# Shaping a minibinder for a tetratricopeptide repeat protein

The target is a tetratricopeptide repeat protein from Streptomyces mirabilis, or possibly one domain of it. Its site is mostly helical, with both hydrophobic and charged side chains.

Target sequence: MMRLAHFFERRDPEQAHRWFHDAAEAGESEAMYRLAELLTGRLADQARHWYRRAAEAGHLQAMYAMGTTGDDLEERDRWLRRAAQSGHVDAKLELGRALRDRDLPQEAEHWLRAAAEDDGEQWVEPRPGRDRCWPRSAASGMP

Starting 68-residue minibinder: MTEFERVLREIEEAYEAGSYAAAFRALLAVERFGREVGADMPAEYEELKDAVIDLLEDVEERQRRRRQ

Folding the sequences together gives this model.
Amino acid sequence: MMRLAHFFERRDPEQAHRWFHDAAEAGESEAMYRLAELLTGRLADQARHWYRRAAEAGHLQAMYAMGTTGDDLEERDRWLRRAAQSGHVDAKLELGRALRDRDLPQEAEHWLRAAAEDDGEQWVEPRPGRDRCWPRSAASGMP
Amino acid sequence: MTEFERVLREIEEAYEAGSYAAAFRALLAVERFGREVGADMPAEYEELKDAVIDLLEDVEERQRRRRQ
């Protein structure tokens, strides 16, 4: 069964870049995000530019990327909080952990509880051969 | 209007527009259909996947011709 992801995998990198760039310039936040993903590892500053543009346009995973990468800790905190407020489960876990490390346990509990409630809904569906696996930061933050 | 018919209309509108942006929106609509109802409507999902691939290829060729 053919998967749609194969369309872009069969293109050379320049052709894929053209697709994503033109759609991103037209305002498609998913294209901005995919362009940033394509540039990651090659042109880090350009990748972060497009992650930021996607996040500003409301792209949830791009908000998380802005909140977990880069050297500007204030920018990361702003984006991590925005991603958590928008429903990103891993962002809630990361924000909760960060608040706990800063001695703000009531705020931390708020976010960690919110993440656990989302995961509980997601966990009612069984996974073959394995329980849900938390990221390392979530494991350190969960009661 | 059904979700299948809505996505088909998005593909048709993208053919009319002929732009990367419109085609990309149609692709996202097909992906969303697959996530939300694809298990319940597998034949329809396969039809939409085929249709959007044809659209993407058509738009790519039309854009290539504009650059020549």
């Amino acid at each position: 069964m053919m998967r749609l992801a194969h369309f872009f995998e069969r293109r050379d990198p320049e052709q894929a870049h053209r697709w994503f760039h033109d759609a991103a310039e037209a305002g498609e936040s998913e294209a901005m995000y995919r362009l940033a993903e394509l540039l990651t590892g090659r042109l880090a500053d350009q990748a972060r530019h497009w992650y930021r543009r996607a996040a500003e346009a409301g792209h949830l995973q791009a908000m998380y990327a802005m909140g977990t990468t880069g050297d500007d800790l204030e920018e990361r905190d702003r984006w991590l909080r925005r991603a958590a407020q928008s429903g990103h489960v891993d962002a809630k876990l990361e924000l909760g952990r960060a608040l706990r490390d800063r001695d703000l346990p009531q705020e931390a509990e708020h976010w960690l509880r919110a993440a656990a409630e989302d995961d509980g809904e997601q966990w009612v569906e069984p996974r073959p051969g394995r329980d849900r696996c938390w990221p390392r930061s979530a494991a350190s933050g969960m009661p | 209007m059904t979700e299948f018919e809505r996505v088909l209309r998005e593909i048709e509108e993208a053919y009319e527009a002929g732009s990367y942006a419109a085609a990309f929106r149609a692709l996202l609509a097909v992906e969303r259909f697959g996530r939300e109802v694809g298990a319940d409507m597998p034949a329809e999902y396969e039809e939409l996947k085929d249709a959007v691939i044809d659209l993407l290829e058509d738009v790519e060729e039309r854009q290539r011709r504009r650059r020549q």

All structures and binding outcomes here are computed, not measured. Each design alters the running best, initially the starting minibinder.

## 1. Positions 28 and 31

Can a design with glutamate in place of Leu28 and glutamine in place of Glu31 out-bind the running best?

Prediction: No, it falls far short.

On the binder's second helix, Leu28 rests against target Glu30, and Glu31 forms a salt bridge with target Arg34. The variant has no reliable pose. Charge repulsion and a lost bridge are both plausible causes.

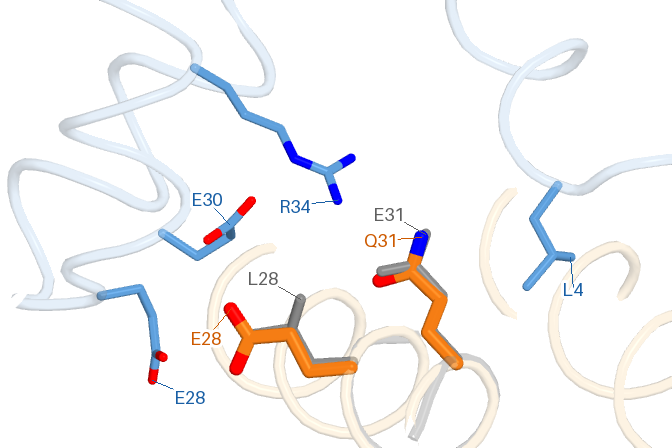
Glutamate 28 and glutamine 31 are overlaid on the earlier pose near target Leu4, Glu28, Glu30 and Arg34, with old side chains gray, new ones orange and target residues blue. Here and below, any dashes link polar atoms that lie close in one sampled model; only those that persist from model to model count as bonds in the text.

## 2. Positions 25 and 60

What is the binding consequence of glutamate in place of Arg25 and lysine in place of Glu60?

Prediction: Greatly reduced binding.

Binder Arg25 pairs with target Glu28, while Glu60, on the binder's third helix, pairs with target Arg11 and hydrogen-bonds to target Trp19. Both reversals would bring like charges together, perhaps explaining why the variant cannot be placed confidently.

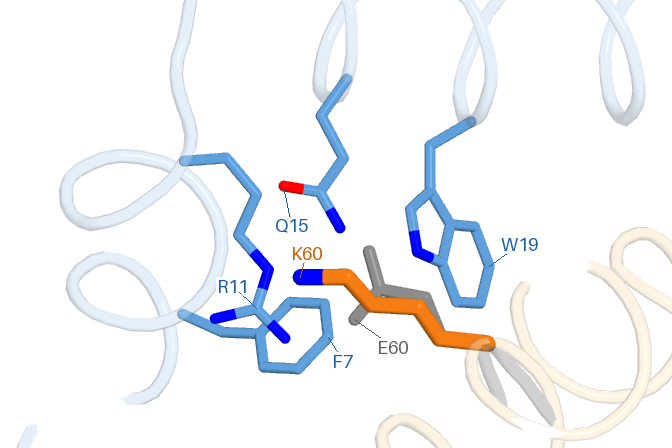
Lysine 60 is overlaid on the earlier pose near target Arg11 and Trp19.

## 3. Positions 31 and 53

Do methionine in place of Glu31 and valine in place of Ile53 favour or disfavour binding?

Prediction: They strongly disfavour it.

Methionine cannot keep the salt bridge to target Arg34, and valine shortens a third-helix side chain touching target Leu4 and Phe7. No dependable pose emerges, and either change could be responsible.

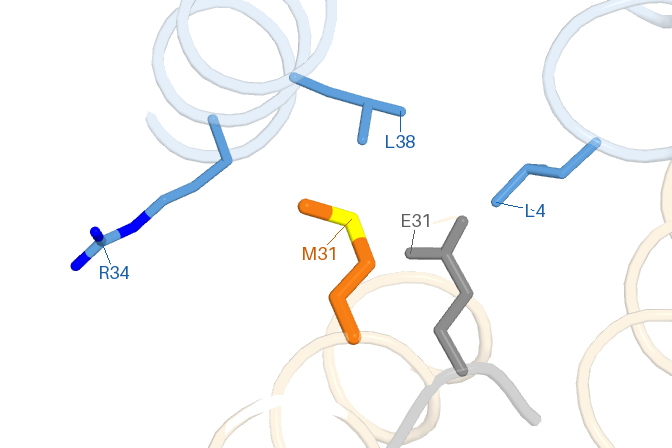
Methionine 31 appears with target Leu4, Arg34 and Leu38.

## 4. Position 28

What verdict would you give histidine in place of Leu28?

Prediction: Unfavourable; binding drops sharply.

This change alone leaves the pose uncertain. Although binder Leu28 lies against the target's acidic Glu30, both polar replacements fare badly, suggesting that nonpolar packing matters here.

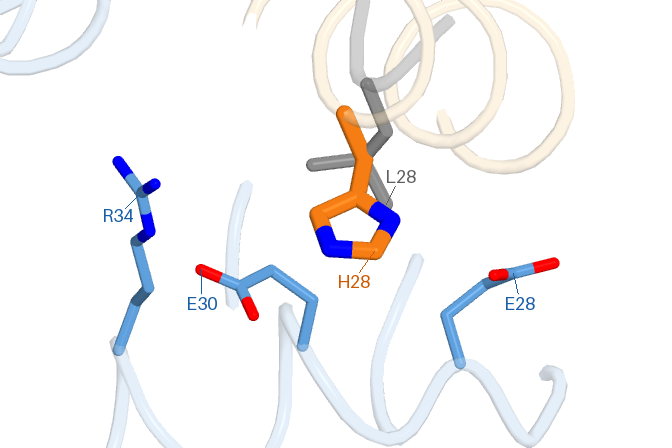
Histidine 28 appears with target Glu28, Glu30 and Arg34.

## 5. Positions 52 and 56

How do methionine in place of Val52 and tyrosine in place of Leu56 look for binding?

Prediction: Unremarkable, with binding about unchanged.

On the third helix, methionine keeps valine's contact with target Leu4 and adds target Phe8 and Trp19. Tyrosine stays against Trp19 but trades target Phe7 for Phe8. Binder Glu60 loses its salt bridge and hydrogen bond, possibly offsetting the gains. The starting design remains the running best.

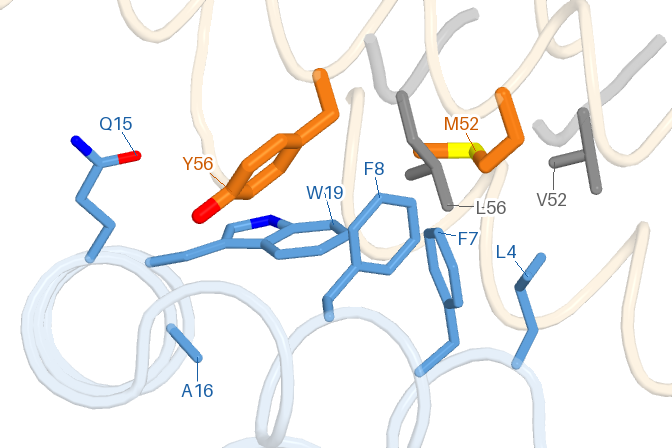
Methionine 52 and tyrosine 56 appear with target Leu4, Phe7, Phe8 and Trp19.

## 6. Position 20

Can a design with arginine in place of Tyr20 out-bind the running best?

Prediction: Yes, by a wide margin.

This second-helix tyrosine lies against target Trp19 and Asp22. Arginine keeps both contacts and adds a salt bridge to Asp22. That apparently outweighs the nearby positive charge of target Arg18 and a few lost contacts, including binder Glu60's salt bridge. The change is carried forward.

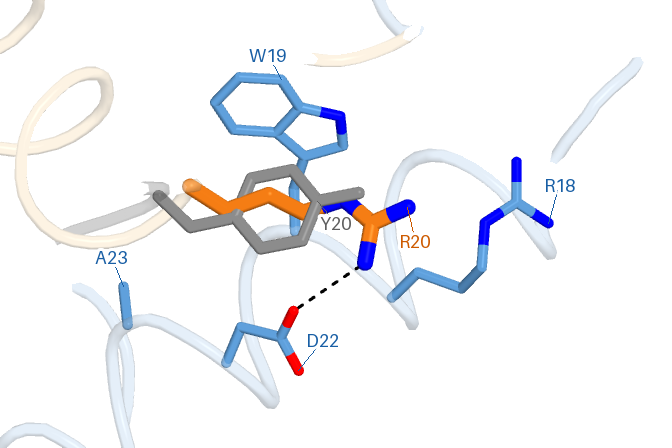
Arginine 20 appears with target Arg18, Trp19 and Asp22.

## 7. Positions 24 and 56

What happens to binding with lysine in place of Phe24 and serine in place of Leu56?

Prediction: It is greatly reduced.

From the second helix, binder Phe24 touches a patch including target Phe20, Ala23 and Ala31, while binder Leu56 meets target Phe7 and Trp19. Polar replacements probably suit these hydrophobic surfaces poorly, and no convincing pose results.

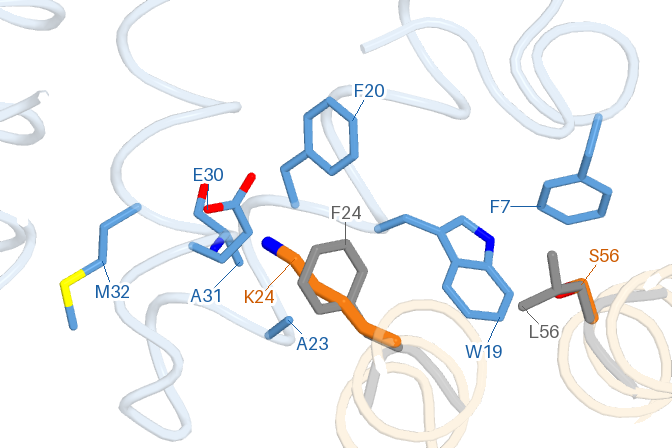
Lysine 24 and serine 56 are overlaid on the earlier pose near target Phe7, Trp19 and Phe20.

## 8. Positions 27 and 49

Do tyrosine in place of Leu27 and glutamate in place of Lys49 favour or disfavour binding?

Prediction: They favour it.

On the second helix, tyrosine retains leucine's packing against target Leu4 and Phe8, and hydrogen-bonds to target Arg34. On the third, glutamate still touches Leu4 and adds a hydrogen bond to its backbone. Either bond may help, and both changes join the running best.

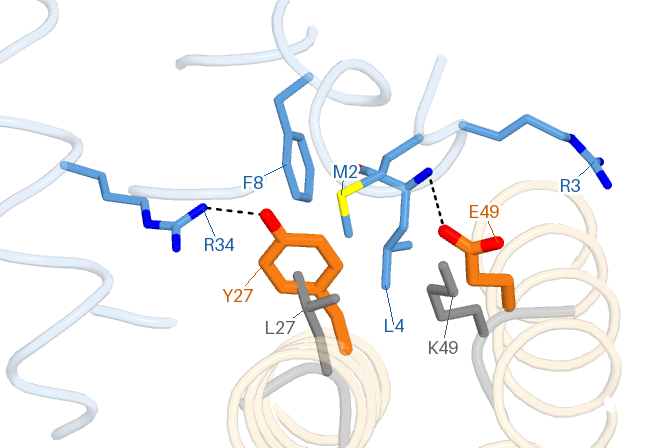
Tyrosine 27 and glutamate 49 appear with target Leu4, Phe8 and Arg34.

## 9. Positions 24 and 50

What verdict would you give leucine in place of Phe24 and glutamate in place of Asp50?

Prediction: Unfavourable; binding falls steeply.

Leucine keeps most of the ring's partners but loses target Glu30. On the third helix, binder Asp50's salt bridge to target Arg3 dwindles to a glancing contact. Binder Tyr27 also lets go of target Arg34, so several losses may contribute.

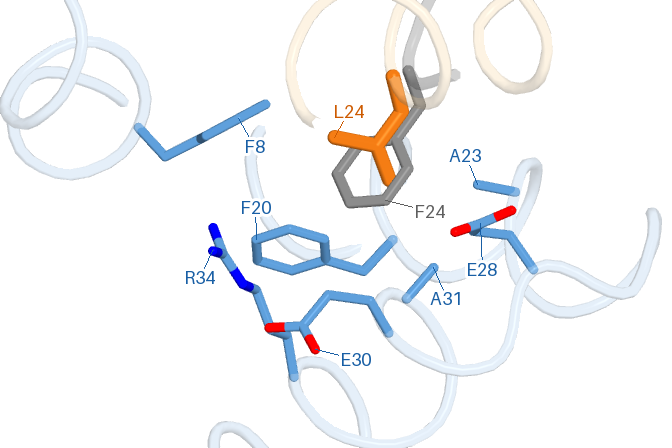
Leucine 24 appears with target Phe8, Phe20 and Glu30.

## 10. Positions 45 and 49

How do tryptophan in place of Tyr45 and arginine in place of Glu49 look for binding?

Prediction: Poor; binding deteriorates.

Neither residue at third-helix position 45 steadily touches the target. Arginine still meets target Leu4 but loses the backbone hydrogen bond, a plausible source of the decline.

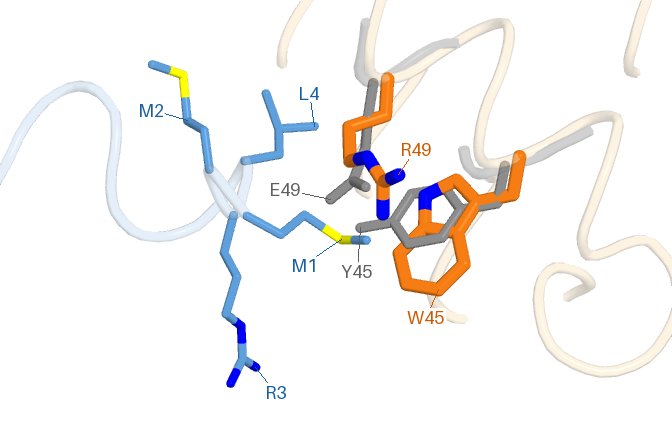
Tryptophan 45 and arginine 49 appear with target Arg3 and Leu4.

## 11. Positions 21 and 24

Can a design with asparagine in place of Ala21 and isoleucine in place of Phe24 out-bind the running best?

Prediction: No, it falls far short.

On the second helix, binder Ala21 only grazes target Asp22, Ala23 and Ala26. Asparagine might crowd them, or branched isoleucine might fit the ring's space poorly. Without a trustworthy pose, both remain guesses.

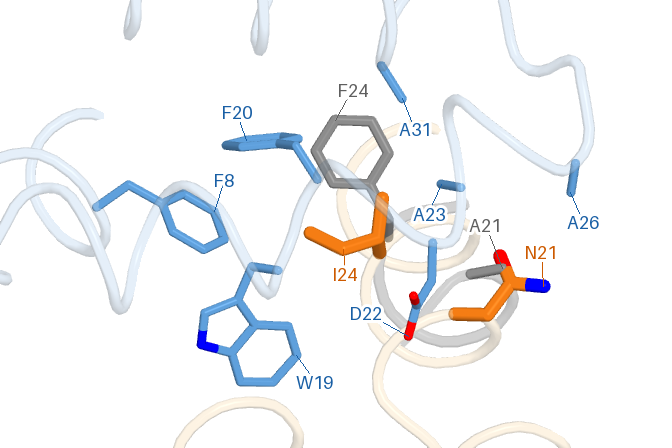
Asparagine 21 and isoleucine 24 appear with target Phe20, Asp22 and Ala23.

## 12. Positions 25 and 27

What is the binding consequence of tyrosine in place of Arg25 and alanine in place of Tyr27?

Prediction: Reduced binding.

The second helix gives up its salt bridge to target Glu28 and its tyrosine hydrogen bond to target Arg34. Alanine still touches target Leu4 and Phe8, but new packing elsewhere apparently cannot compensate.

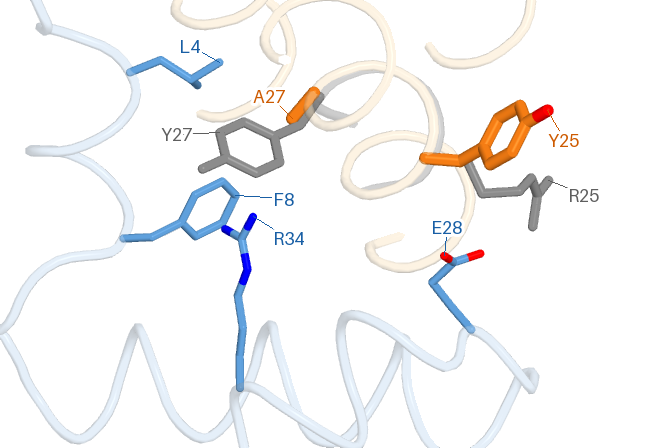
Tyrosine 25 and alanine 27 appear with target Leu4, Phe8, Glu28 and Arg34.

## 13. Positions 56 and 60

Do methionine in place of Leu56 and arginine in place of Glu60 favour or disfavour binding?

Prediction: They strongly disfavour it.

In the running best, binder Glu60 again pairs with target Arg11. Arginine puts a like charge there and leaves target Trp19 for Gln15. This may outweigh methionine's added contact with target Phe8 and a new bridge from binder Glu57 to Arg11.

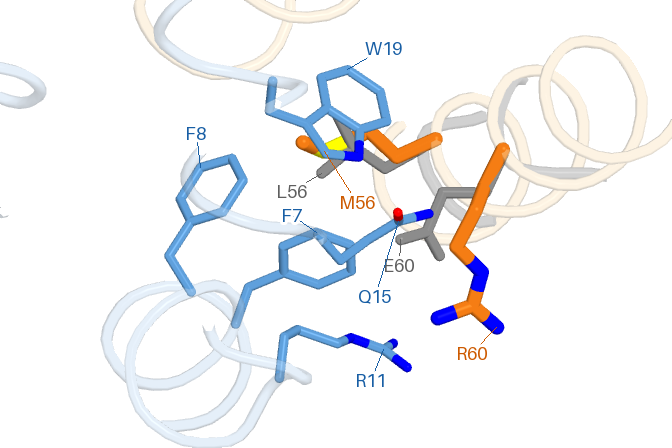
Methionine 56 and arginine 60 appear with target Phe8, Arg11, Gln15 and Trp19.

## 14. Position 56

What verdict would you give phenylalanine in place of Leu56?

Prediction: Unfavourable; binding goes down.

The ring keeps target Phe7 and Trp19 and adds Phe8, but binder Ile53 loses target Leu4 and binder Glu60 loses its salt bridge. Bulk may disturb these neighbours, though tyrosine's tie in design 5, alongside another change, suggests that context matters.

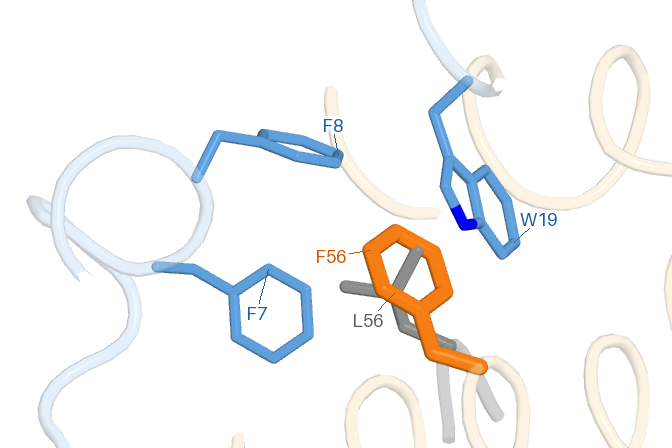
Phenylalanine 56 appears with target Phe7, Phe8 and Trp19.

## 15. Positions 50 and 60

How do glutamine in place of Asp50 and lysine in place of Glu60 look for binding?

Prediction: Poor; binding weakens.

Glutamine turns the salt bridge with target Arg3 into a hydrogen bond. Lysine loses target Arg11 and only brushes target Trp19. Both arginines lose an acidic partner, which could explain the result.

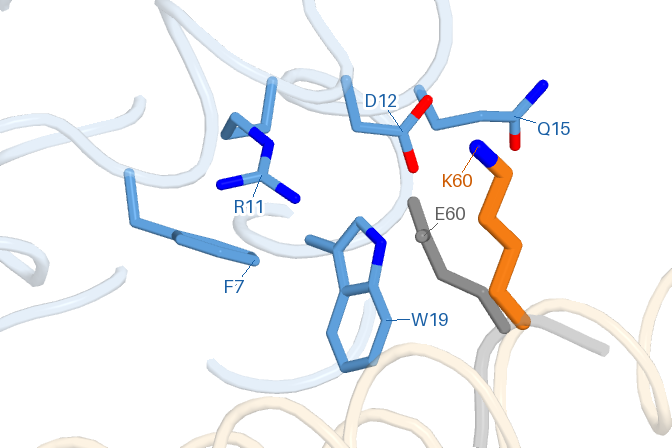
Lysine 60 appears with target Arg11 and Trp19.

## 16. Positions 36 and 67

Can a design with arginine in place of Glu36 and glutamate in place of Arg67 out-bind the running best?

Prediction: Yes, it can.

Near the end of the third helix, binder Arg67 sits close to target Arg18. Glutamate converts that like-charge encounter into a salt bridge, the likelier cause, since second-helix position 36 makes no lasting target contact before or after. Both changes are carried forward.

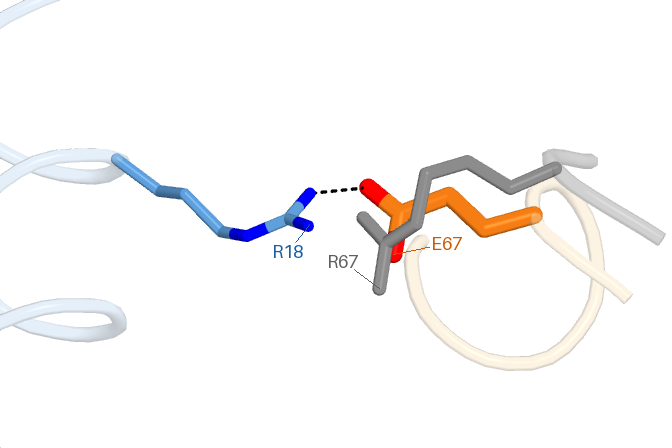
Glutamate 67 appears with target Arg18.

## 17. Positions 59 and 60

What happens to binding with leucine in place of Val59 and asparagine in place of Glu60?

Prediction: It is reduced.

Third-helix position 59 touches target Trp19 either way. Asparagine hydrogen-bonds to target Gln15 and Trp19 but lacks the charge to pair with target Arg11. That loss may matter, as may reduced packing by binder Arg20 and Tyr27.

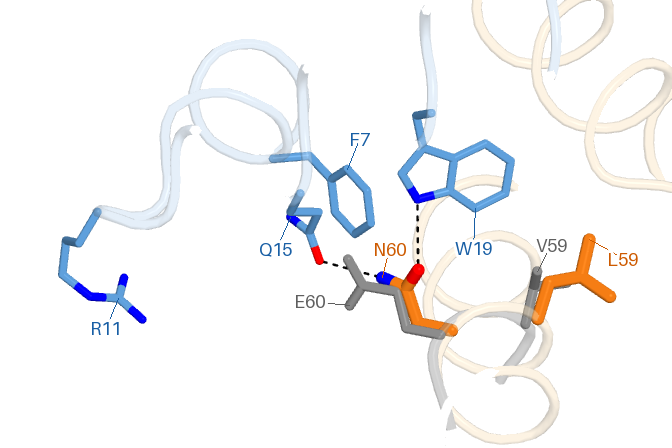
Leucine 59 and asparagine 60 appear with target Arg11, Gln15 and Trp19.

## 18. Positions 24 and 46

Do threonine in place of Phe24 and aspartate in place of Glu46 favour or disfavour binding?

Prediction: They disfavour it.

Threonine hydrogen-bonds to the backbone of target Trp19, and previously unengaged position 46, on the third helix, pairs with target Arg3. These gains seem insufficient: the ring's contacts with target Phe8, Glu28, Glu30 and Ala31 vanish, and binder Tyr27 releases target Arg34.

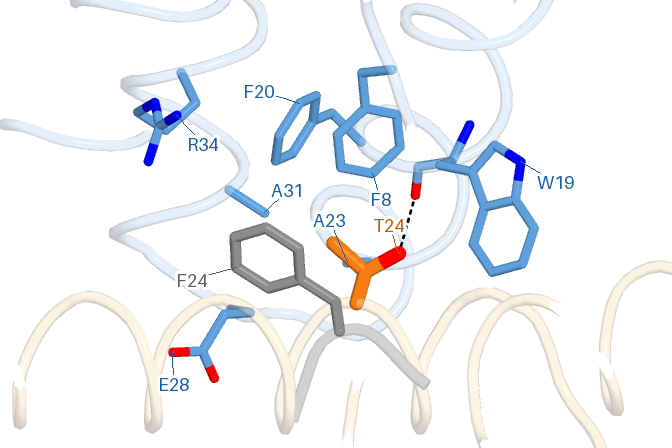
Threonine 24 appears with target Phe8, Trp19 and Phe20.

## What this target wants

The best design overall is design 16, predicted to bind far better than the start, with a confidently modelled interface. It carries the new residues Arg20, Tyr27, Arg36, Glu49 and Glu67.

Final sequence: MTEFERVLREIEEAYEAGSRAAAFRAYLAVERFGRRVGADMPAEYEELEDAVIDLLEDVEERQRRREQ

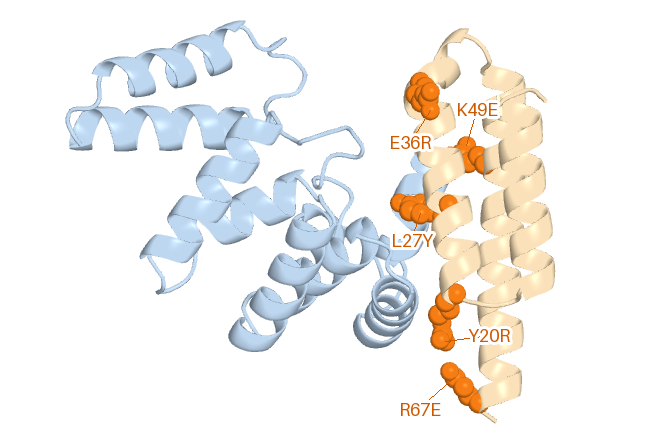
The final complex shows the target in pale blue, the binder in pale orange and side chains that differ from the start as orange spheres.

The predictions favour a hydrophobic centre on the binder's second and third helices. Binder Phe24 covers target Phe8, Phe20 and nearby alanines, with Leu28 packed alongside. Binder Val30, Val52 and Ile53 surround target Leu4, and binder Leu56 meets target Phe7 and Trp19.

Around this centre, they favour complementary polar groups: arginines at binder positions 20 and 25 for target Asp22 and Glu28, tyrosine at 27 and glutamate at 31 for target Arg34, and glutamates at 49, 60 and 67 for target Arg3, Arg11 and Arg18, respectively. Among the gains, only that of Arg20 is isolated by a single change.

They argue against replacing binder Phe24, making position 28 polar, putting phenylalanine at 56 or removing the negative charge at 60, although the evidence at 24 and 60 comes from paired changes. An added contact is no assurance of better predicted binding when it costs existing ones.